The target was the fertility inhibition FinO-like protein from Cyanophyceae.

Target sequence: MAVTGKLELTLKITEFPTDVQTVENNWKQFTVDCDGRIFTLTVKPKMFKKLEEAQANFPMWVAAIAGKLGEATPDGFVLADPAIQVFEKKPKDSKETAPE

Starting minibinder: SNNARKLTLLLTGINKAFKEVMEEFAKISGEDIEIDTTVTIEGDDDGGLTVTVTVKSNDPKAKRKLKRKIKKIFKSV

Structure prediction before any mutation:
Amino acid sequence: MAVTGKLELTLKITEFPTDVQTVENNWKQFTVDCDGRIFTLTVKPKMFKKLEEAQANFPMWVAAIAGKLGEATPDGFVLADPAIQVFEKKPKDSKETAPE
Amino acid sequence: SNNARKLTLLLTGINKAFKEVMEEFAKISGEDIEIDTTVTIEGDDDGGLTVTVTVKSNDPKAKRKLKRKIKKIFKSV
């Protein structure tokens, strides 16, 4: 018998980060500024490529970055175990590429 | 800024509430319980932040308890 579960934070961004740095093992580190609270993310290169491809291929996109609330920092928090999912953002009156 | 302080208080409070409910139901439950909480943070049209909390659980009592704690936190910030 067990009680299981997770507390997940999802950050939604629509702009490519401007402060990307390459850190150990070629991971990419960048921040997400939530009205003055800075979430620091460190992701594998393959995961970061999702953002690079979105920026290159879509005129408008949104990325949902899910993770756990990590350690506090002077300016905010670390987002632990981040996972990135990207969606193309389309105008309301345009509904294309839908299967059917 | 005031919004940054409020966000810190919200996240810290929600994390604490989640842990309290998990611990409480682990002590009294005779069945397996799953409690999943998602906090979504996104910008709104006014340049501020929208924080949305979604609670999913196979136990209605745990879900209701956690939702009440979270509502109280939102009122206090």

All structures and binding outcomes described here were computed, and none was measured.

The first candidate carried F18->M + E31->D + I41->V. The binder's helical F18 lay against target K6 and L7, loop residue E31 grazed the target's N-terminus, and strand residue I41 paired backbones with target T10 and K12 while touching L11 and C34. The calculation strongly disfavored it. No reliable pose emerged, possibly because two hydrophobic side chains had shrunk.

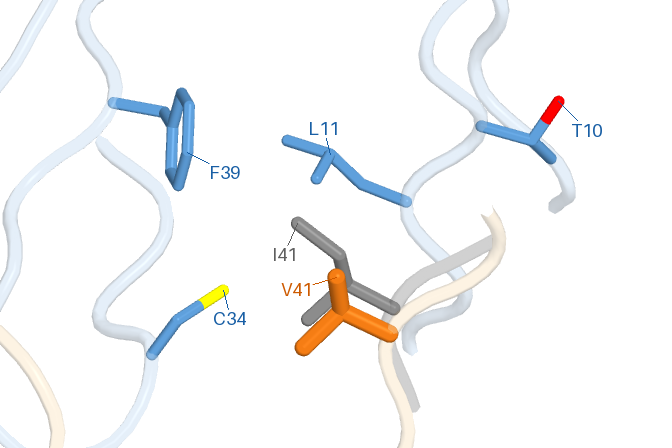
Binder I41->V on the incumbent's pose, with the old side chain gray, the new orange, and target T10, L11, C34 and F39 blue. In every panel, a dashed line is a polar contact in that particular model; some don't hold up in repeat predictions, and the text doesn't count them.

L11->K + D32->T altered a helix residue resting on target F39, L69 and F77, and a loop residue hydrogen-bonded to the target's A2 backbone. The modelled interaction became much weaker. Placing a charge among those nonpolar residues was a likely cause.

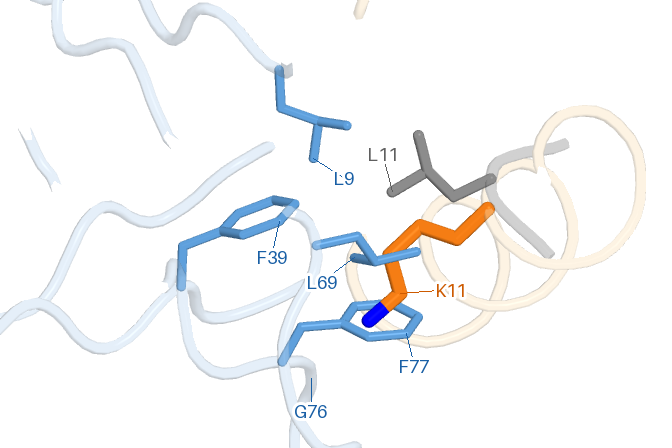
Binder L11->K overlaid near target F39, L69 and F77.

I33->L + I41->Y changed both ends of the binder's pairing strand, where I33 touched target V3 and bonded to the backbone of A2 and T4. This candidate was disfavored. Its placement was uncertain, but both sites may have suited isoleucine's shape.

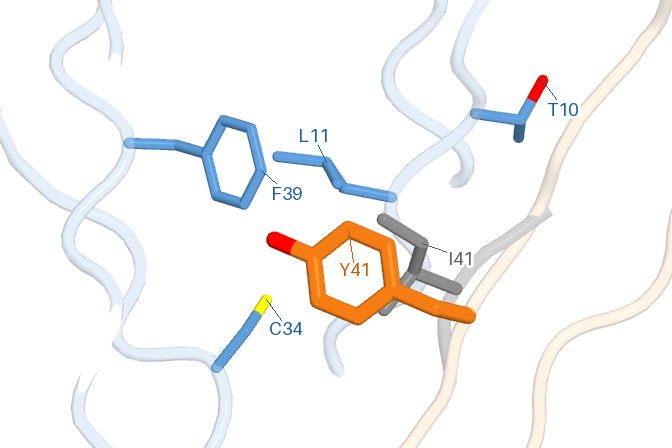
Binder I41->Y overlaid near target L11, C34 and F39.

A4->E + I33->D + T37->I revisited position 33, along with helical A4, beside target G36 and R37, and strand residue T37, which paired with target K6 and E8 and touched L7. The modelled interaction weakened. Aspartate may have been a poor neighbor for target V3, though its effect was not isolated.

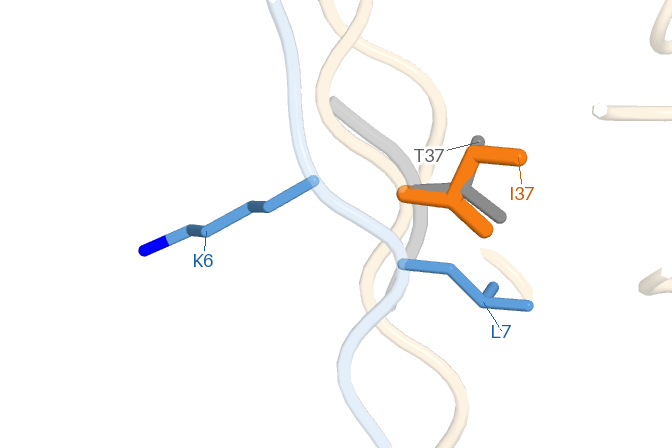
Binder T37->I overlaid near target K6 and L7.

L49->R replaced a leucine on the binder's second strand that contacted target C34 and D35. The calculation favored it, and it became the incumbent. Arginine kept those contacts and added a salt bridge to D35, suggesting that a long, positive side chain better complemented this acidic loop.

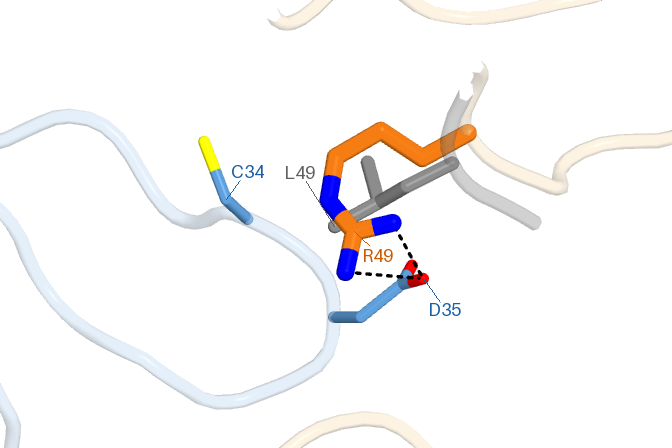
Binder L49->R beside target C34 and D35.

In A4->D + L11->I, the original helix residues met target G36 and R37, and the patch around target F39, respectively. The candidate was heavily disfavored and had no dependable pose. Both replacements form helices less readily, which may have contributed.

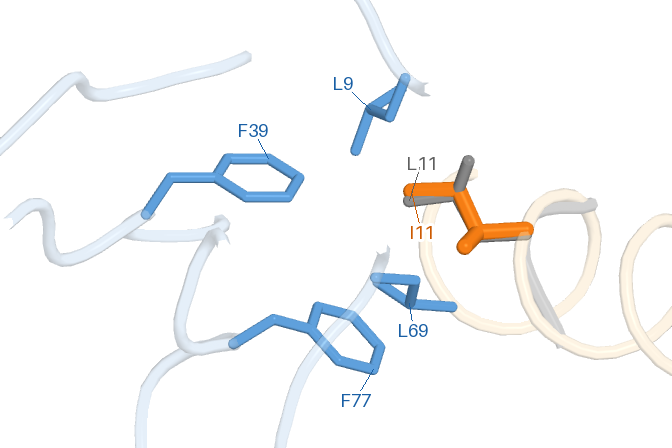
Binder L11->I overlaid near target L9, F39, L69 and F77.

L11->P + S29->E replaced the same leucine and a loop serine that only brushed target M1 and V3. The modelled interaction weakened sharply. Proline lacks a backbone amide hydrogen and could have distorted the helix at the hydrophobic patch.

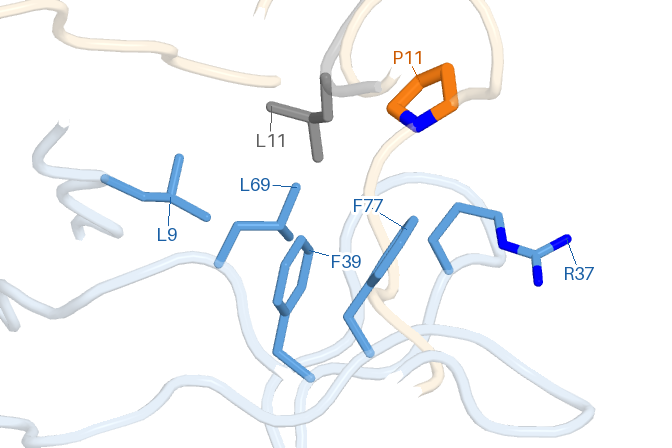
Binder L11->P overlaid near target F39, L69 and F77.

D32->V + I33->W + T40->D involved the binder residues beside target M1 through T4, plus strand residue T40, which lay against target T10 and K12. The calculation strongly disfavored the combination. Losing D32's hydrogen bond or crowding target V3 might have been responsible, but no trustworthy pose distinguished these explanations.

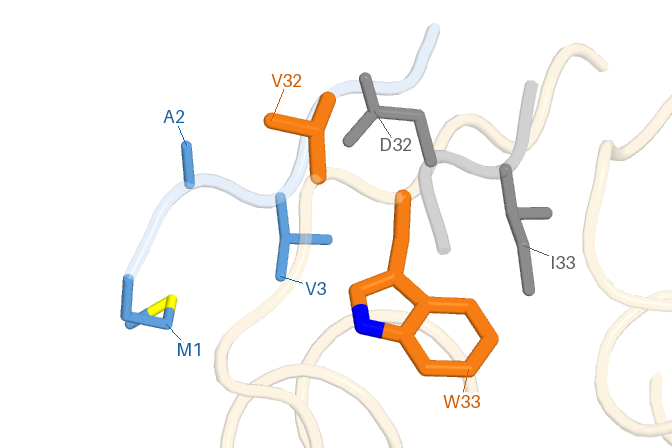
Binder I33->W and D32->V beside target M1, A2 and V3.

Next came A4->M + G30->Q + T37->D. A4 adjoined target G36 and R37, loop residue G30 skimmed target M1, and T37 rested on target L7. The modelled interaction was far weaker. Aspartate, charged and poorly suited to strands, may have disrupted the backbone pairing.

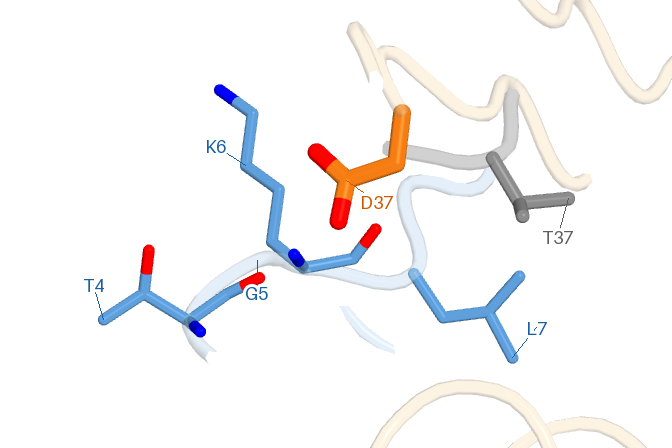
Binder T37->D overlaid near target T4, G5, K6 and L7.

A4->N + D32->Y + T38->L changed that alanine again, the aspartate bonded to target A2, and a strand threonine in marginal contact with target E8 and T10. It was strongly disfavored. The cause remained unresolved, although loss of the aspartate's hydrogen bond was one possibility.

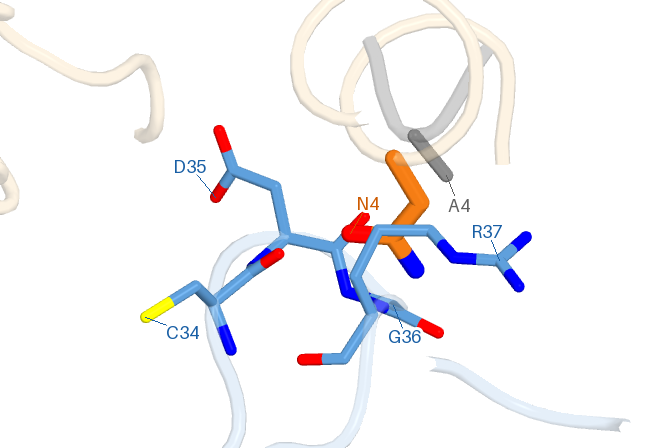
Binder A4->N overlaid near target C34, D35, G36 and R37.

L7->M + I41->T replaced a helix leucine touching target C34 and R37, and the isoleucine nestled against target L9, L11 and C34. The modelled interaction lost much of its strength. A smaller, polar threonine plausibly filled that nonpolar site less well.

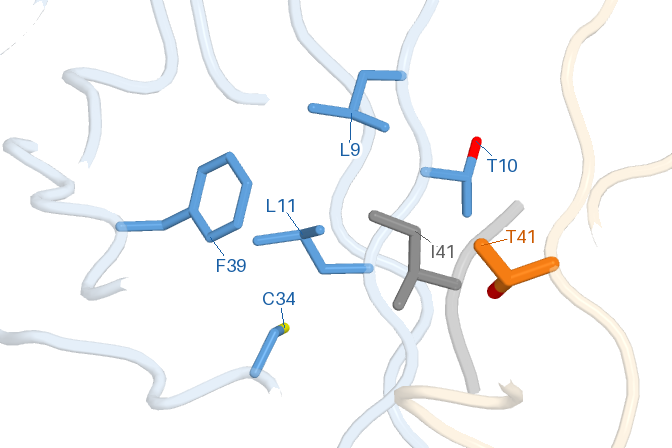
Binder I41->T overlaid near target L9, L11, C34 and F39.

G30->K + V39->I changed the glycine near target M1 and a strand valine that paired with target E8 and T10 and touched L9. The modelled interaction grew stronger, and both substitutions were kept. I39 preserved the pairing and also reached target L7, while binder R49 gained a hydrogen bond to the target's K12 backbone. K30 still hardly met the target, so added hydrophobic packing was a plausible explanation, though neither substitution was tested alone.

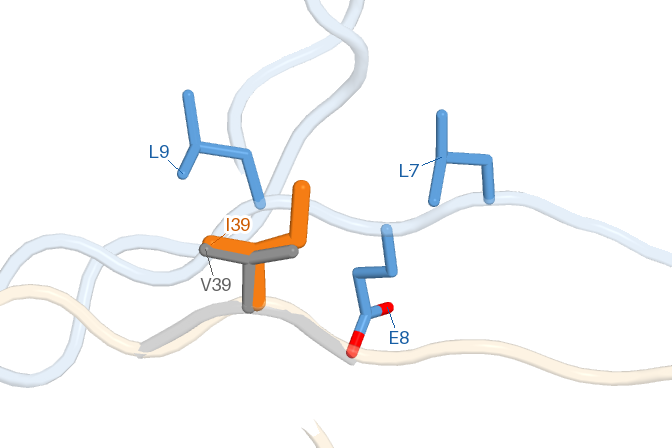
Binder V39->I beside target L7, E8 and L9.

T8->Q + L11->I + E31->L altered a helix threonine hydrogen-bonded to target R37, the leucine on the target's F39 patch, and a peripheral loop glutamate. The calculation disfavored it by a wide margin. The recurrence of L11->I in a poorly placed candidate suggested, without proving, that leucine's shape mattered.

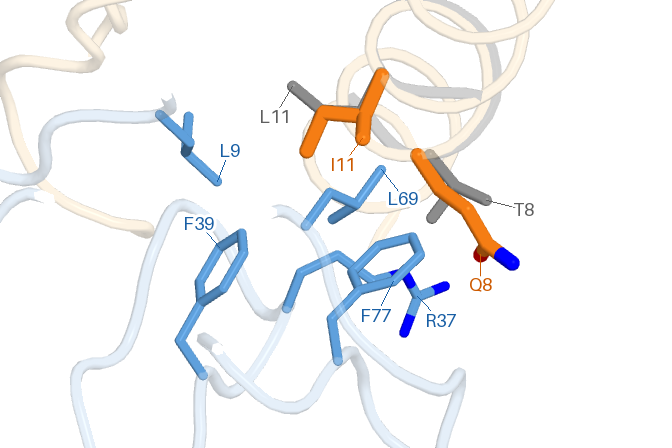
Binder L11->I and T8->Q overlaid near target R37, F39, L69 and F77.

A4->Y + R5->Q + T8->W lay within the binder's first helix. A4 touched target G36 and R37 and shared a backbone hydrogen bond with D35, R5 had no consistent partner, and T8 bonded to target R37. This candidate was favored and became the incumbent. Y4 lay against target D35, I38 and D75 and hydrogen-bonded to the D75 backbone, while W8 covered target G76. Binder L7 shifted from target R37 to I38, binder L11 lost target L69, and binder D36 gained a salt bridge to target K6. The aromatic rings probably helped by reaching surface that the small residues could not.

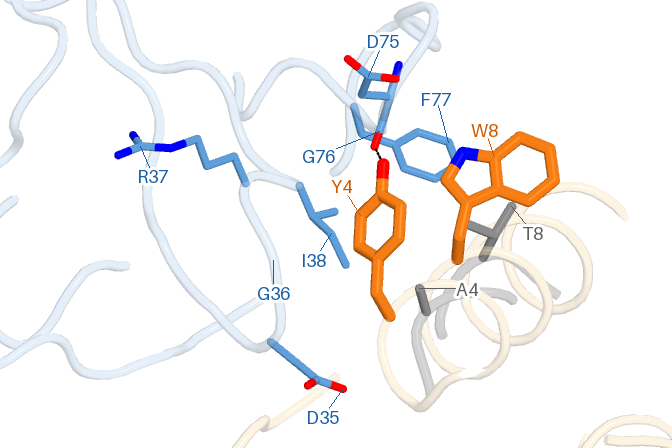
Binder A4->Y and T8->W beside target D35, R37, I38, D75 and G76.

W8->T alone restored threonine in place of the ring on target G76. The modelled interaction became far weaker. T8 bonded to target R37 again, and binder Y4 also turned to R37, losing target I38 and the bond to D75. Binder L7 likewise left I38. Tryptophan therefore appeared both to cover the surface left open by glycine and to support its neighbors' contacts.

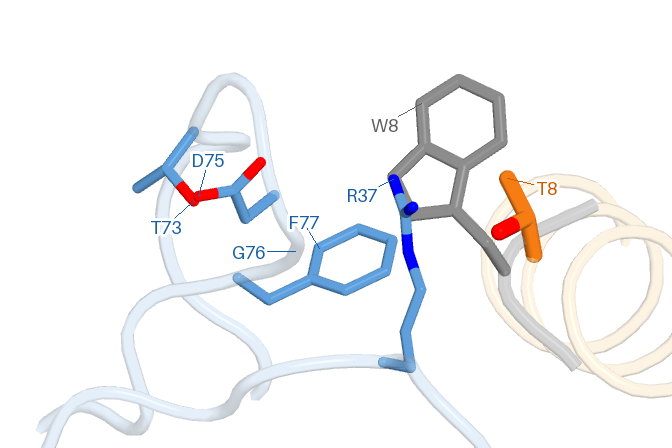
Binder W8->T beside target R37, D75, G76 and F77.

In L11->I + K30->D + I41->V, the leucine had contacted target F39 and F77, the lysine had grazed target M1, and the isoleucine had met target L9, C34 and F39. The candidate was strongly disfavored. No reliable pose was found, but even conservative substitutions may have loosened the packing around F39.

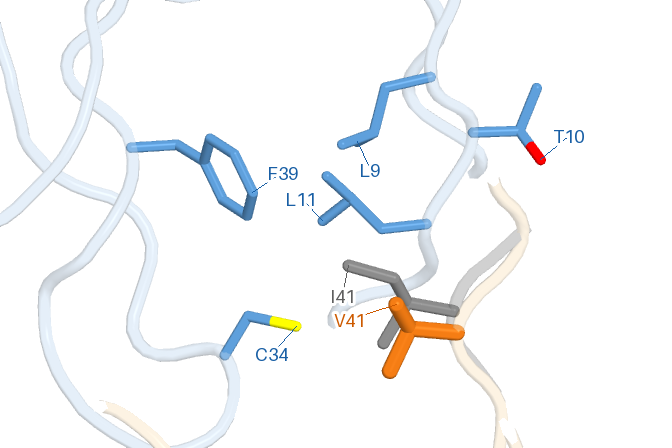
Binder I41->V overlaid near target L9, L11, C34 and F39.

I33->W alone enlarged the strand residue that paired with target A2 and T4 and touched V3. The modelled interaction weakened greatly, leaving the binder's placement uncertain. The bulky ring probably fitted poorly there, which could also account for the earlier result with D32->V + I33->W + T40->D.

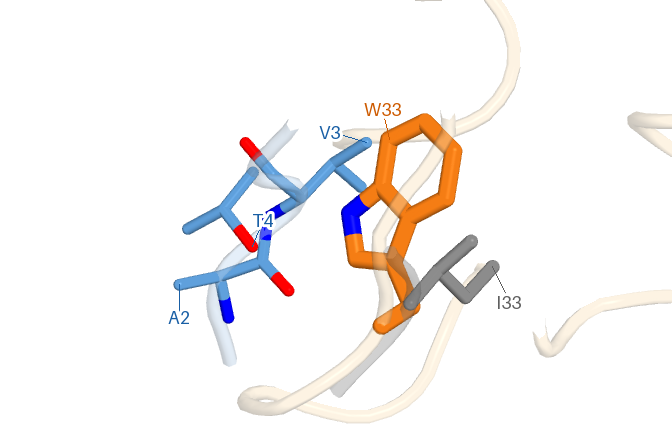
Binder I33->W overlaid near target A2, V3 and T4.

The best design carried A4->Y + R5->Q + T8->W + G30->K + V39->I + L49->R. The calculation strongly favored it over the start and predicted its interface with confidence.

Final sequence: SNNYQKLWLLLTGINKAFKEVMEEFAKISKEDIEIDTTITIEGDDDGGRTVTVTVKSNDPKAKRKLKRKIKKIFKSV

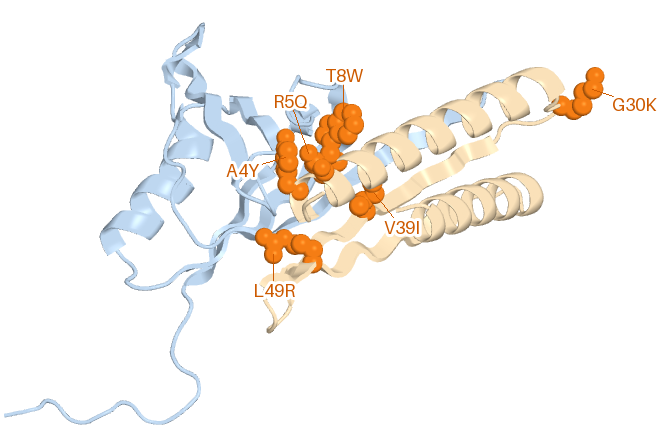
The final complex, with the target pale blue, the binder pale orange and the substituted side chains as orange spheres.

Overall, the predictions favored a binder strand, positions 33 to 41, paired along the target's backbone from A2 to T10, with isoleucine at 33, 39 and 41 against nonpolar side chains. On the binder helix, they favored leucine at 11 against target F39 and F77, and tryptophan at 8 over target G76, accompanied by tyrosine at 4 reaching target I38 and D75. Arginine at 49 was preferred to leucine beside target D35, although its salt bridge was absent from the final model. Binder F18, D32 and T37 also kept their contacts with the target's N-terminal segment.

The clearest things to avoid were tryptophan at 33 and a return to threonine at 8, each disfavored on its own. Evidence from combined substitutions also argued against charge, proline or beta branching at 11, aspartate within the pairing strand at 33, 37 or 40, and smaller, polar or aromatic replacements at 41.